Biochemist: The target is an SDR family NAD(P)-dependent oxidoreductase from Alistipes putredinis.

Target sequence: MARKGTIEKGSRTALVTGAGSGIGRCMARRLAELGYRLILAGLDPAKLEASAEELHEQYGLAAEVIPIDLARPEAAHELFERVQALGREVDVLVNNAGAFSFRDILQTPV

Starting binder: RRRYRRRLYRGGGGAVIRATARVVLDNDPELVAEIEFASDLPEAEKAAALLEVLDVALEEREDPRSVAIRIHQ

Modelled complex:
Amino acid sequence: MARKGTIEKGSRTALVTGAGSGIGRCMARRLAELGYRLILAGLDPAKLEASAEELHEQYGLAAEVIPIDLARPEAAHELFERVQALGREVDVLVNNAGAFSFRDILQTPV
Amino acid sequence: RRRYRRRLYRGGGGAVIRATARVVLDNDPELVAEIEFASDLPEAEKAAALLEVLDVALEEREDPRSVAIRIHQ
């Protein structure tokens, strides 16, 4: 039986910051289980790539990896630009890595 | 208007982690869930609590809404 909140596989995208942490990985895993494509942002490239591979192996969903130090003042703008460059609208944001606002990253109606 | 709110404390003092979930409709974010728990909870219990917040927020979402979850440490 499908869990509530399940979507058509790959139809929507979620961004998780702090995704190399245990909490971030758990959140990303649940979102992939529900059908979301993931964008994984965080400090450690190796942990992010390992998580992306796990998600692909378990759920058949490709994940994008953005290694970035979100503690730096300019990181929020840089992350926004990198997400925009992927050309995908973000429907779910899990901000696990910092206190900066992601309003511009979320999909918003005109 | 529903709000899901939960606090998981083991008694005694200590640092608290708070997580909030907002559903955004027409650029208007609405707080739909929040949880507070002791920072020294076992990692599995922290993950379960945060997954509950995520699940609640996704159940409250209607298209074309967006969801934002912030974990405050």

Structural biologist: All structures and binding effects here are computed, not measured, and may be mistaken.

Biochemist: What does A44D+L50I do in the binder's helix?

Structural biologist: Ala44 has no steady partner, and Leu50 rests on target Ile23. The pair is expected to help and becomes the working design. Asp44 forms a salt bridge with target Arg30 and Ile50 meets target Met27, although binder Leu54 loses its contacts with that target helix. Either charge pairing or a better hydrophobic fit could be responsible.

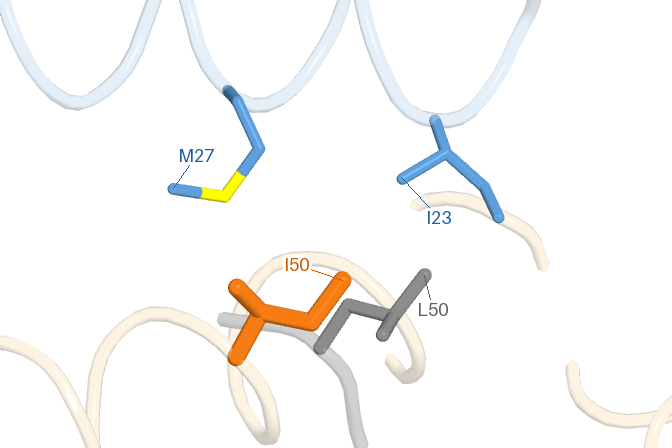
L50I is shown with the old side chain gray, the new one orange, and target Ile23 and Met27 blue. Throughout, dashed lines are the polar contacts of just the one model drawn; a bond that most other predictions lack is treated as absent in the text.

Biochemist: How about I17A+P64D+S66F+V67T?

Structural biologist: Ile17 grazes target Ile23, Pro64 grazes target Arg12, Ser66 touches target Leu106, and Val67 pairs backbones with target Asp91 and Leu93. This mutant scores far below the working design. Ala17 and Asp64 lack steady contacts, Phe66 spreads over the target's strand and Phe102, and Thr67 keeps the pairing. These contacts single out no cause.

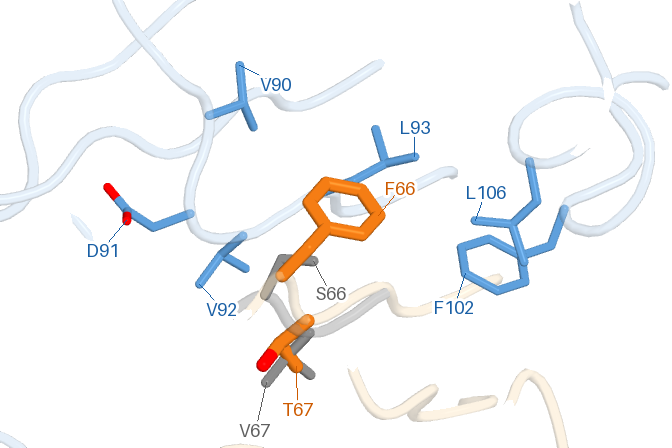
S66F+V67T appears beside target Asp91, Leu93, Phe102 and Leu106.

Biochemist: And A48E+I50N?

Structural biologist: In the helix, Ala48 brushes target Arg30 and Ile50 lies against target Met27. The edits are predicted to be very harmful. No reliable pose emerges, but a polar amide plausibly suits the greasy site at 50 poorly.

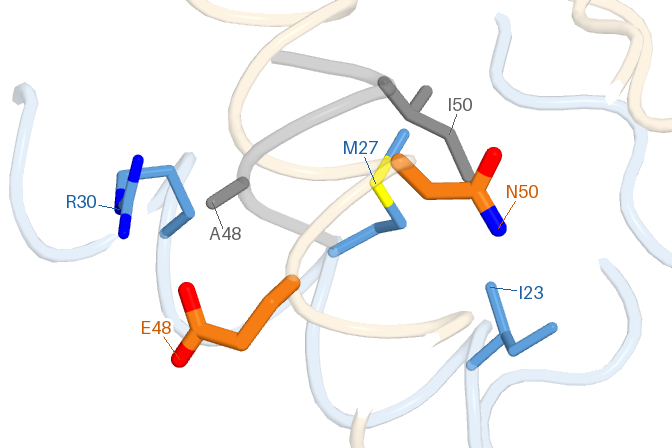
A48E+I50N is drawn with target Ile23, Met27 and Arg30.

Biochemist: What happens with L54A+E59K?

Structural biologist: Further along the helix, Leu54 contacts target Val92, and Glu59 forms a salt bridge with target Lys4. This is predicted to diminish binding sharply. Ala54 loses contact, and Lys59 only skims target Gly5. I suspect the missing hydrophobic bulk, though the charge reversal may contribute.

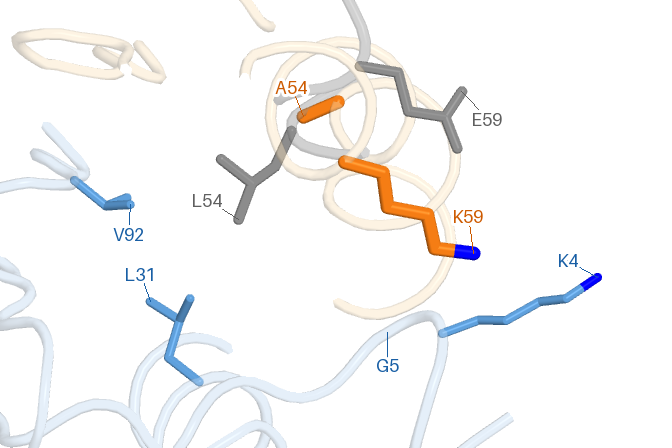
L54A+E59K is shown near target Lys4, Gly5, Leu31 and Val92.

Biochemist: What about V24H+E43H?

Structural biologist: Val24, on a strand, touches target Leu106. Glu43, in the helix, meets target Gly22 and hydrogen-bonds to the backbone of target Ile23. The mutant scores about level, so the working design stays. His24 keeps its contact and bonds to target Gln107, while His43 retains only Gly22. The gained and lost hydrogen bonds may cancel, or both matter little.

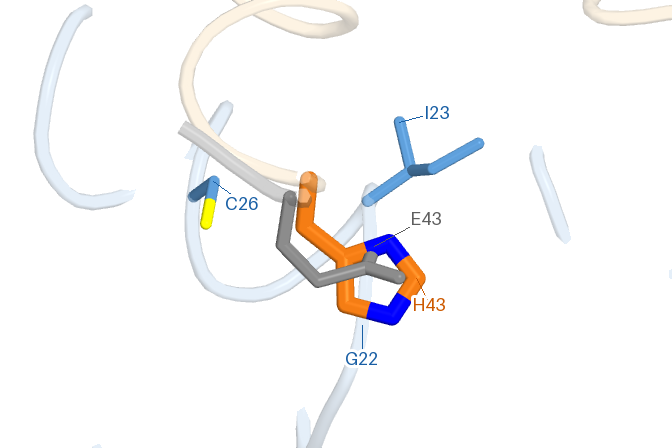
E43H appears with target Gly22, Ile23 and Cys26.

Biochemist: And V24A+A48V?

Structural biologist: Val24 leans on target Leu106, while Ala48 hardly reaches target Arg30. The pair is predicted to be harmless, but isn't kept. Ala24 loses its contact and Val48 adds none, suggesting that both positions are peripheral.

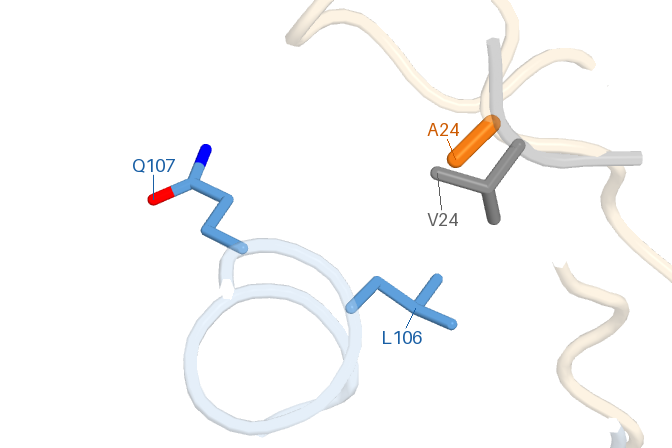
V24A is drawn beside target Leu106 and Gln107.

Biochemist: How does E43I+L51W+L54Q+Q73R fare?

Structural biologist: Glu43 engages target Gly22 and Ile23, Leu51 target Arg30, and Leu54 target Val92, while the terminal Gln73 hydrogen-bonds to target Asn96. The combination is expected to hurt badly. Its placement is too uncertain to assign contacts. Crowding by tryptophan or polarity from glutamine might spoil the helix's hydrophobic face.

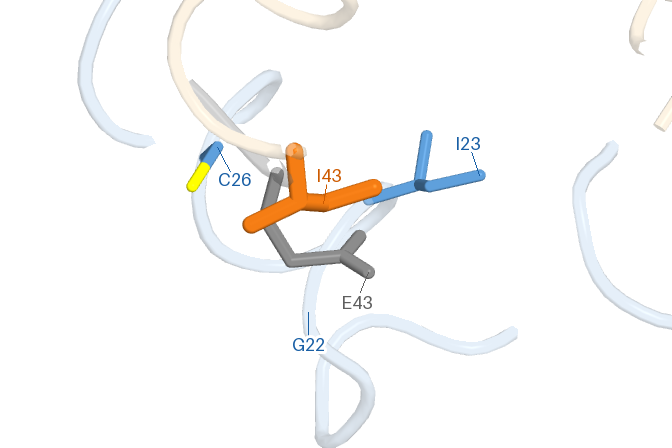
E43I is overlaid on the earlier design's pose, with target Gly22, Ile23 and Cys26.

Biochemist: What does S66A+R70N do?

Structural biologist: Both lie on the binder strand that pairs with the target. Ser66 touches target Leu106, and Arg70 rests on target Ala99, bonding to its backbone. The edits are predicted to boost binding and are carried forward. Ala66 contacts target Asp91 as well as Leu106, and Asn70 hydrogen-bonds to target Asn95. Smaller side chains may let the strands fit more closely, though neither edit can take sole credit.

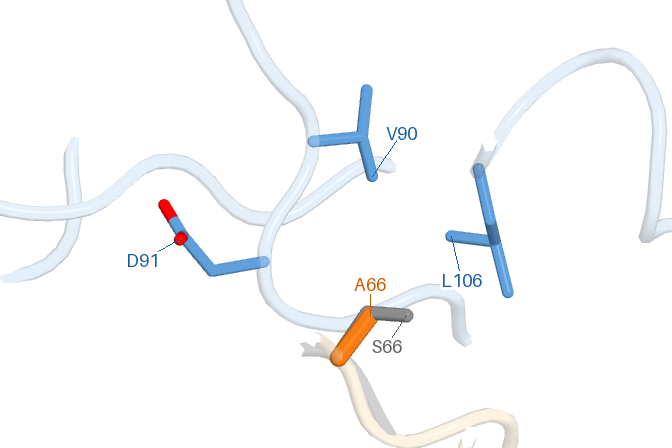
S66A is shown among target Val90, Asp91 and Leu106.

Biochemist: And A66R+V67W on that strand?

Structural biologist: Ala66 sits against target Asp91 and Leu106, and Val67 pairs with target Asp91 and Leu93. The mutant scores below the working design. Arg66 gains a salt bridge to target Glu89 but leaves Leu106, while Trp67 keeps the pairing and reaches target Leu31 and Val92. Accommodating that bulk may cost more than the added contacts repay.

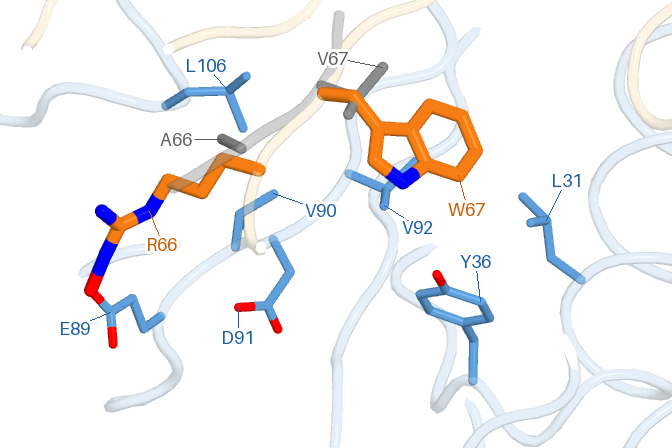
A66R+V67W appears with target Leu31, Glu89, Asp91, Val92 and Leu106.

Biochemist: What about D28L+E43D+D63E+A68G?

Structural biologist: Asp28, on another strand, forms a salt bridge with target Arg103. Glu43 meets target Gly22 and Ile23, loop residue Asp63 grazes target Arg12, and Ala68 contacts target Phe102. This set is predicted to be strongly harmful. The salt bridge vanishes, Asp43 touches the same partners without the hydrogen bond, Glu63 has no steady partner, and Gly68 scarcely reaches the target. Glycine may also loosen the pairing strand.

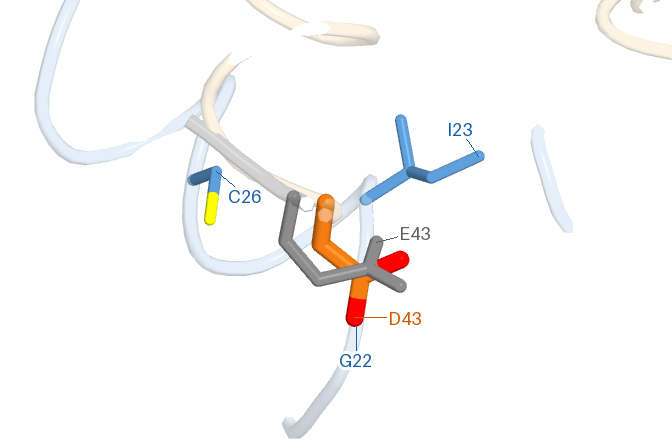
E43D is drawn near target Gly22, Ile23 and Cys26.

Biochemist: How does V24Y+D55W compare?

Structural biologist: Val24 touches target Leu106, and Asp55, in the helix, touches target Lys4. The pair is expected neither to help nor to hurt, and is left out. Tyr24 switches to target Phe102, and Trp55 lies over target Lys4 and Gly5. Both sites seem to have room for aromatic rings.

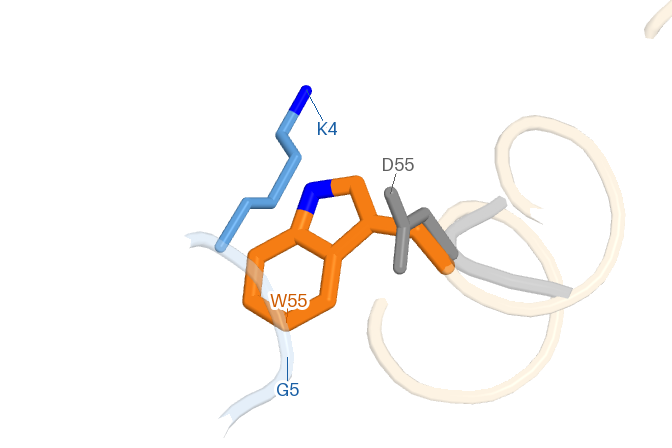
D55W is shown beside target Lys4 and Gly5.

Biochemist: And L54I+I69L?

Structural biologist: Leu54 contacts target Val92. Ile69 touches target Val94 and pairs backbones with target Leu93 and Asn95. The mutant scores far below the working design. Leu69 preserves those contacts, but Ile54 leaves Val92 and only brushes target Met27 and Val94. Shape probably matters, since isoleucine branches nearer the backbone and suits helices less well, though the edit at 69 could share the blame.

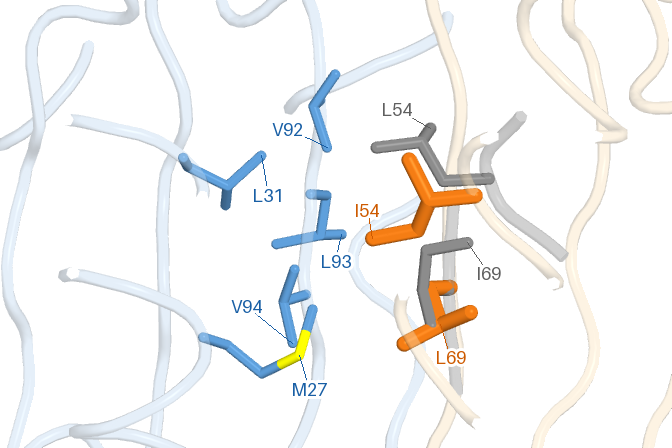
L54I+I69L appears with target Met27, Val92, Leu93 and Val94.

Biochemist: What happens with A47L+E59R+A66S+N70R?

Structural biologist: Ala47 nestles against target Cys26 and Met27, and Glu59 pairs with target Lys4. Ala66 touches target Asp91 and Leu106, and Asn70 bonds to target Asn95. These edits are predicted to diminish binding greatly. The binder shifts, Leu47 keeps only Cys26, Arg59 loses the salt bridge, and Ser66 and Arg70 make only glancing contacts. Undoing the earlier strand edits likely contributes.

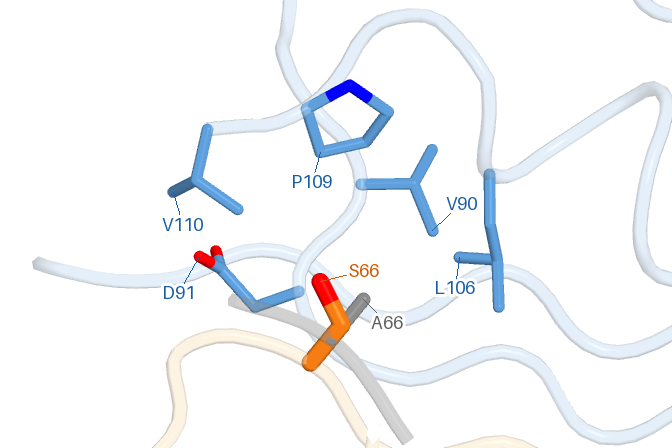
A66S is drawn with target Val90, Asp91 and Leu106.

Biochemist: What about A47D+A48K?

Structural biologist: Ala47 meets target Cys26 and Met27, and Ala48 skims target Arg30. The mutant scores on a par with the working design, which stays. Asp47 keeps Cys26, and Lys48 has no steady partner. Binder Ile50, Leu51 and Leu54 gain contacts along the target helix, perhaps offsetting those that binder Glu43 loses.

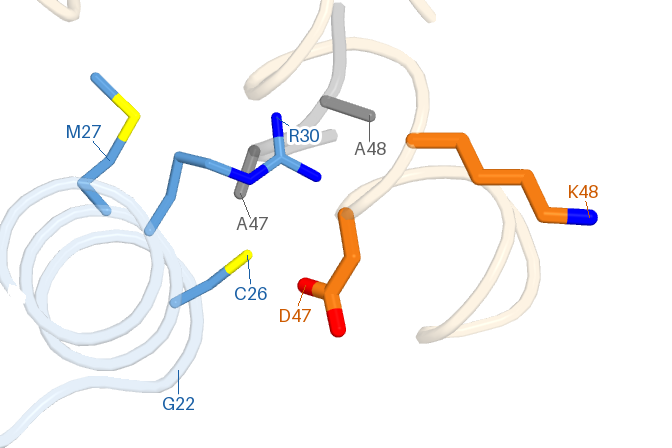
A47D+A48K is shown near target Cys26, Met27 and Arg30.

Biochemist: And I17T+A38D?

Structural biologist: Both are strand residues. Ile17 just reaches target Ile23, and Ala38 has no steady target contact. The pair is expected to hurt considerably. Neither new residue engages the target, yet binder Glu43, Asp44 and Gln73 lose hydrogen bonds to it. The polar replacements may disturb the binder's own fold.

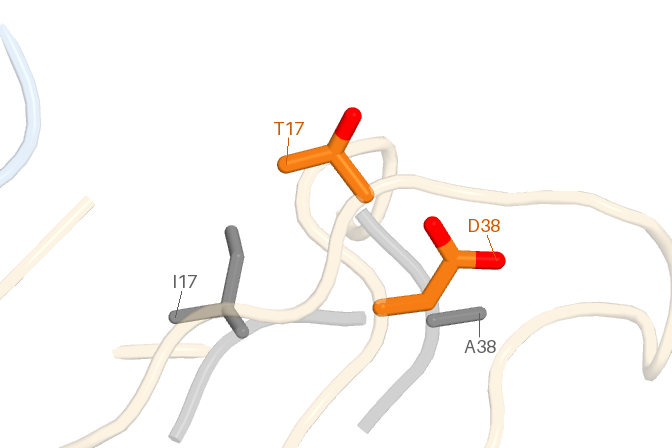
I17T+A38D is shown with the old binder overlaid on the new pose and no target residue close enough to draw.

Biochemist: How does R22F+S39A+E43S+E59R fare?

Structural biologist: Arg22, on a strand, and Ser39, in a loop, lack steady target partners. Glu43 meets target Gly22 and Ile23, and Glu59 pairs with target Lys4. The combination is predicted to be helpful and becomes the working design. Phe22 settles against target Phe102, Ala39 stays out of contact, and Ser43 keeps Gly22. Arg59 puts a like charge near Lys4, but binder Asp55 takes over the salt bridge. The aromatic contact is a plausible, unisolated source of the gain.

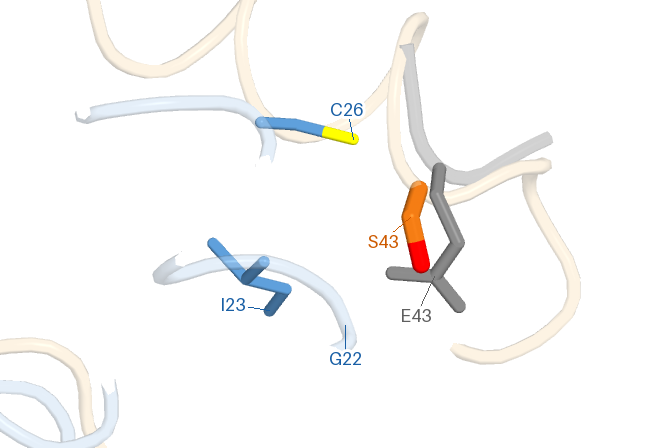
E43S appears beside target Gly22, Ile23 and Cys26.

Biochemist: Which design comes out best overall?

Structural biologist: The one carrying R22F+S39A+E43S+A44D+L50I+E59R+S66A+R70N. It scores far above the start, and its interface is confidently predicted.

Final binder: RRRYRRRLYRGGGGAVIRATAFVVLDNDPELVAEIEFAADLPSDEKAAAILEVLDVALREREDPRAVAINIHQ

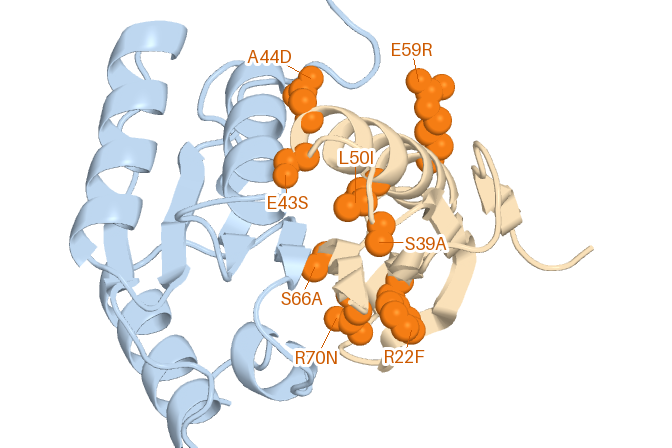
The final complex shows the target pale blue, the binder pale orange, and side chains that differ from the start as orange spheres.

Biochemist: So what does this target want from a binder?

Structural biologist: The predictions favor a strand whose Val67, Ile69 and Ile71 pair backbones with target Asp91, Leu93 and Asn95, with a small alanine at 66 and a hydrogen-bonding asparagine at 70. Alongside it, they favor a helix presenting hydrophobic Ile50 and Leu51 to target Met27, and Leu54 to target Val92. Acidic binder residues complement the nearby positive charges, Asp44 facing target Arg29 and Arg30, and Asp55 facing target Lys4. Binder Phe22 and Ala68 give target Phe102 nonpolar partners.

Binder positions 24 and 48 tolerate several side chains. The predictions disfavor bulk at 66, glycine at 68, a polar residue at 50, and replacing Leu54 or Ile17, although each warning rests on mutants with several edits.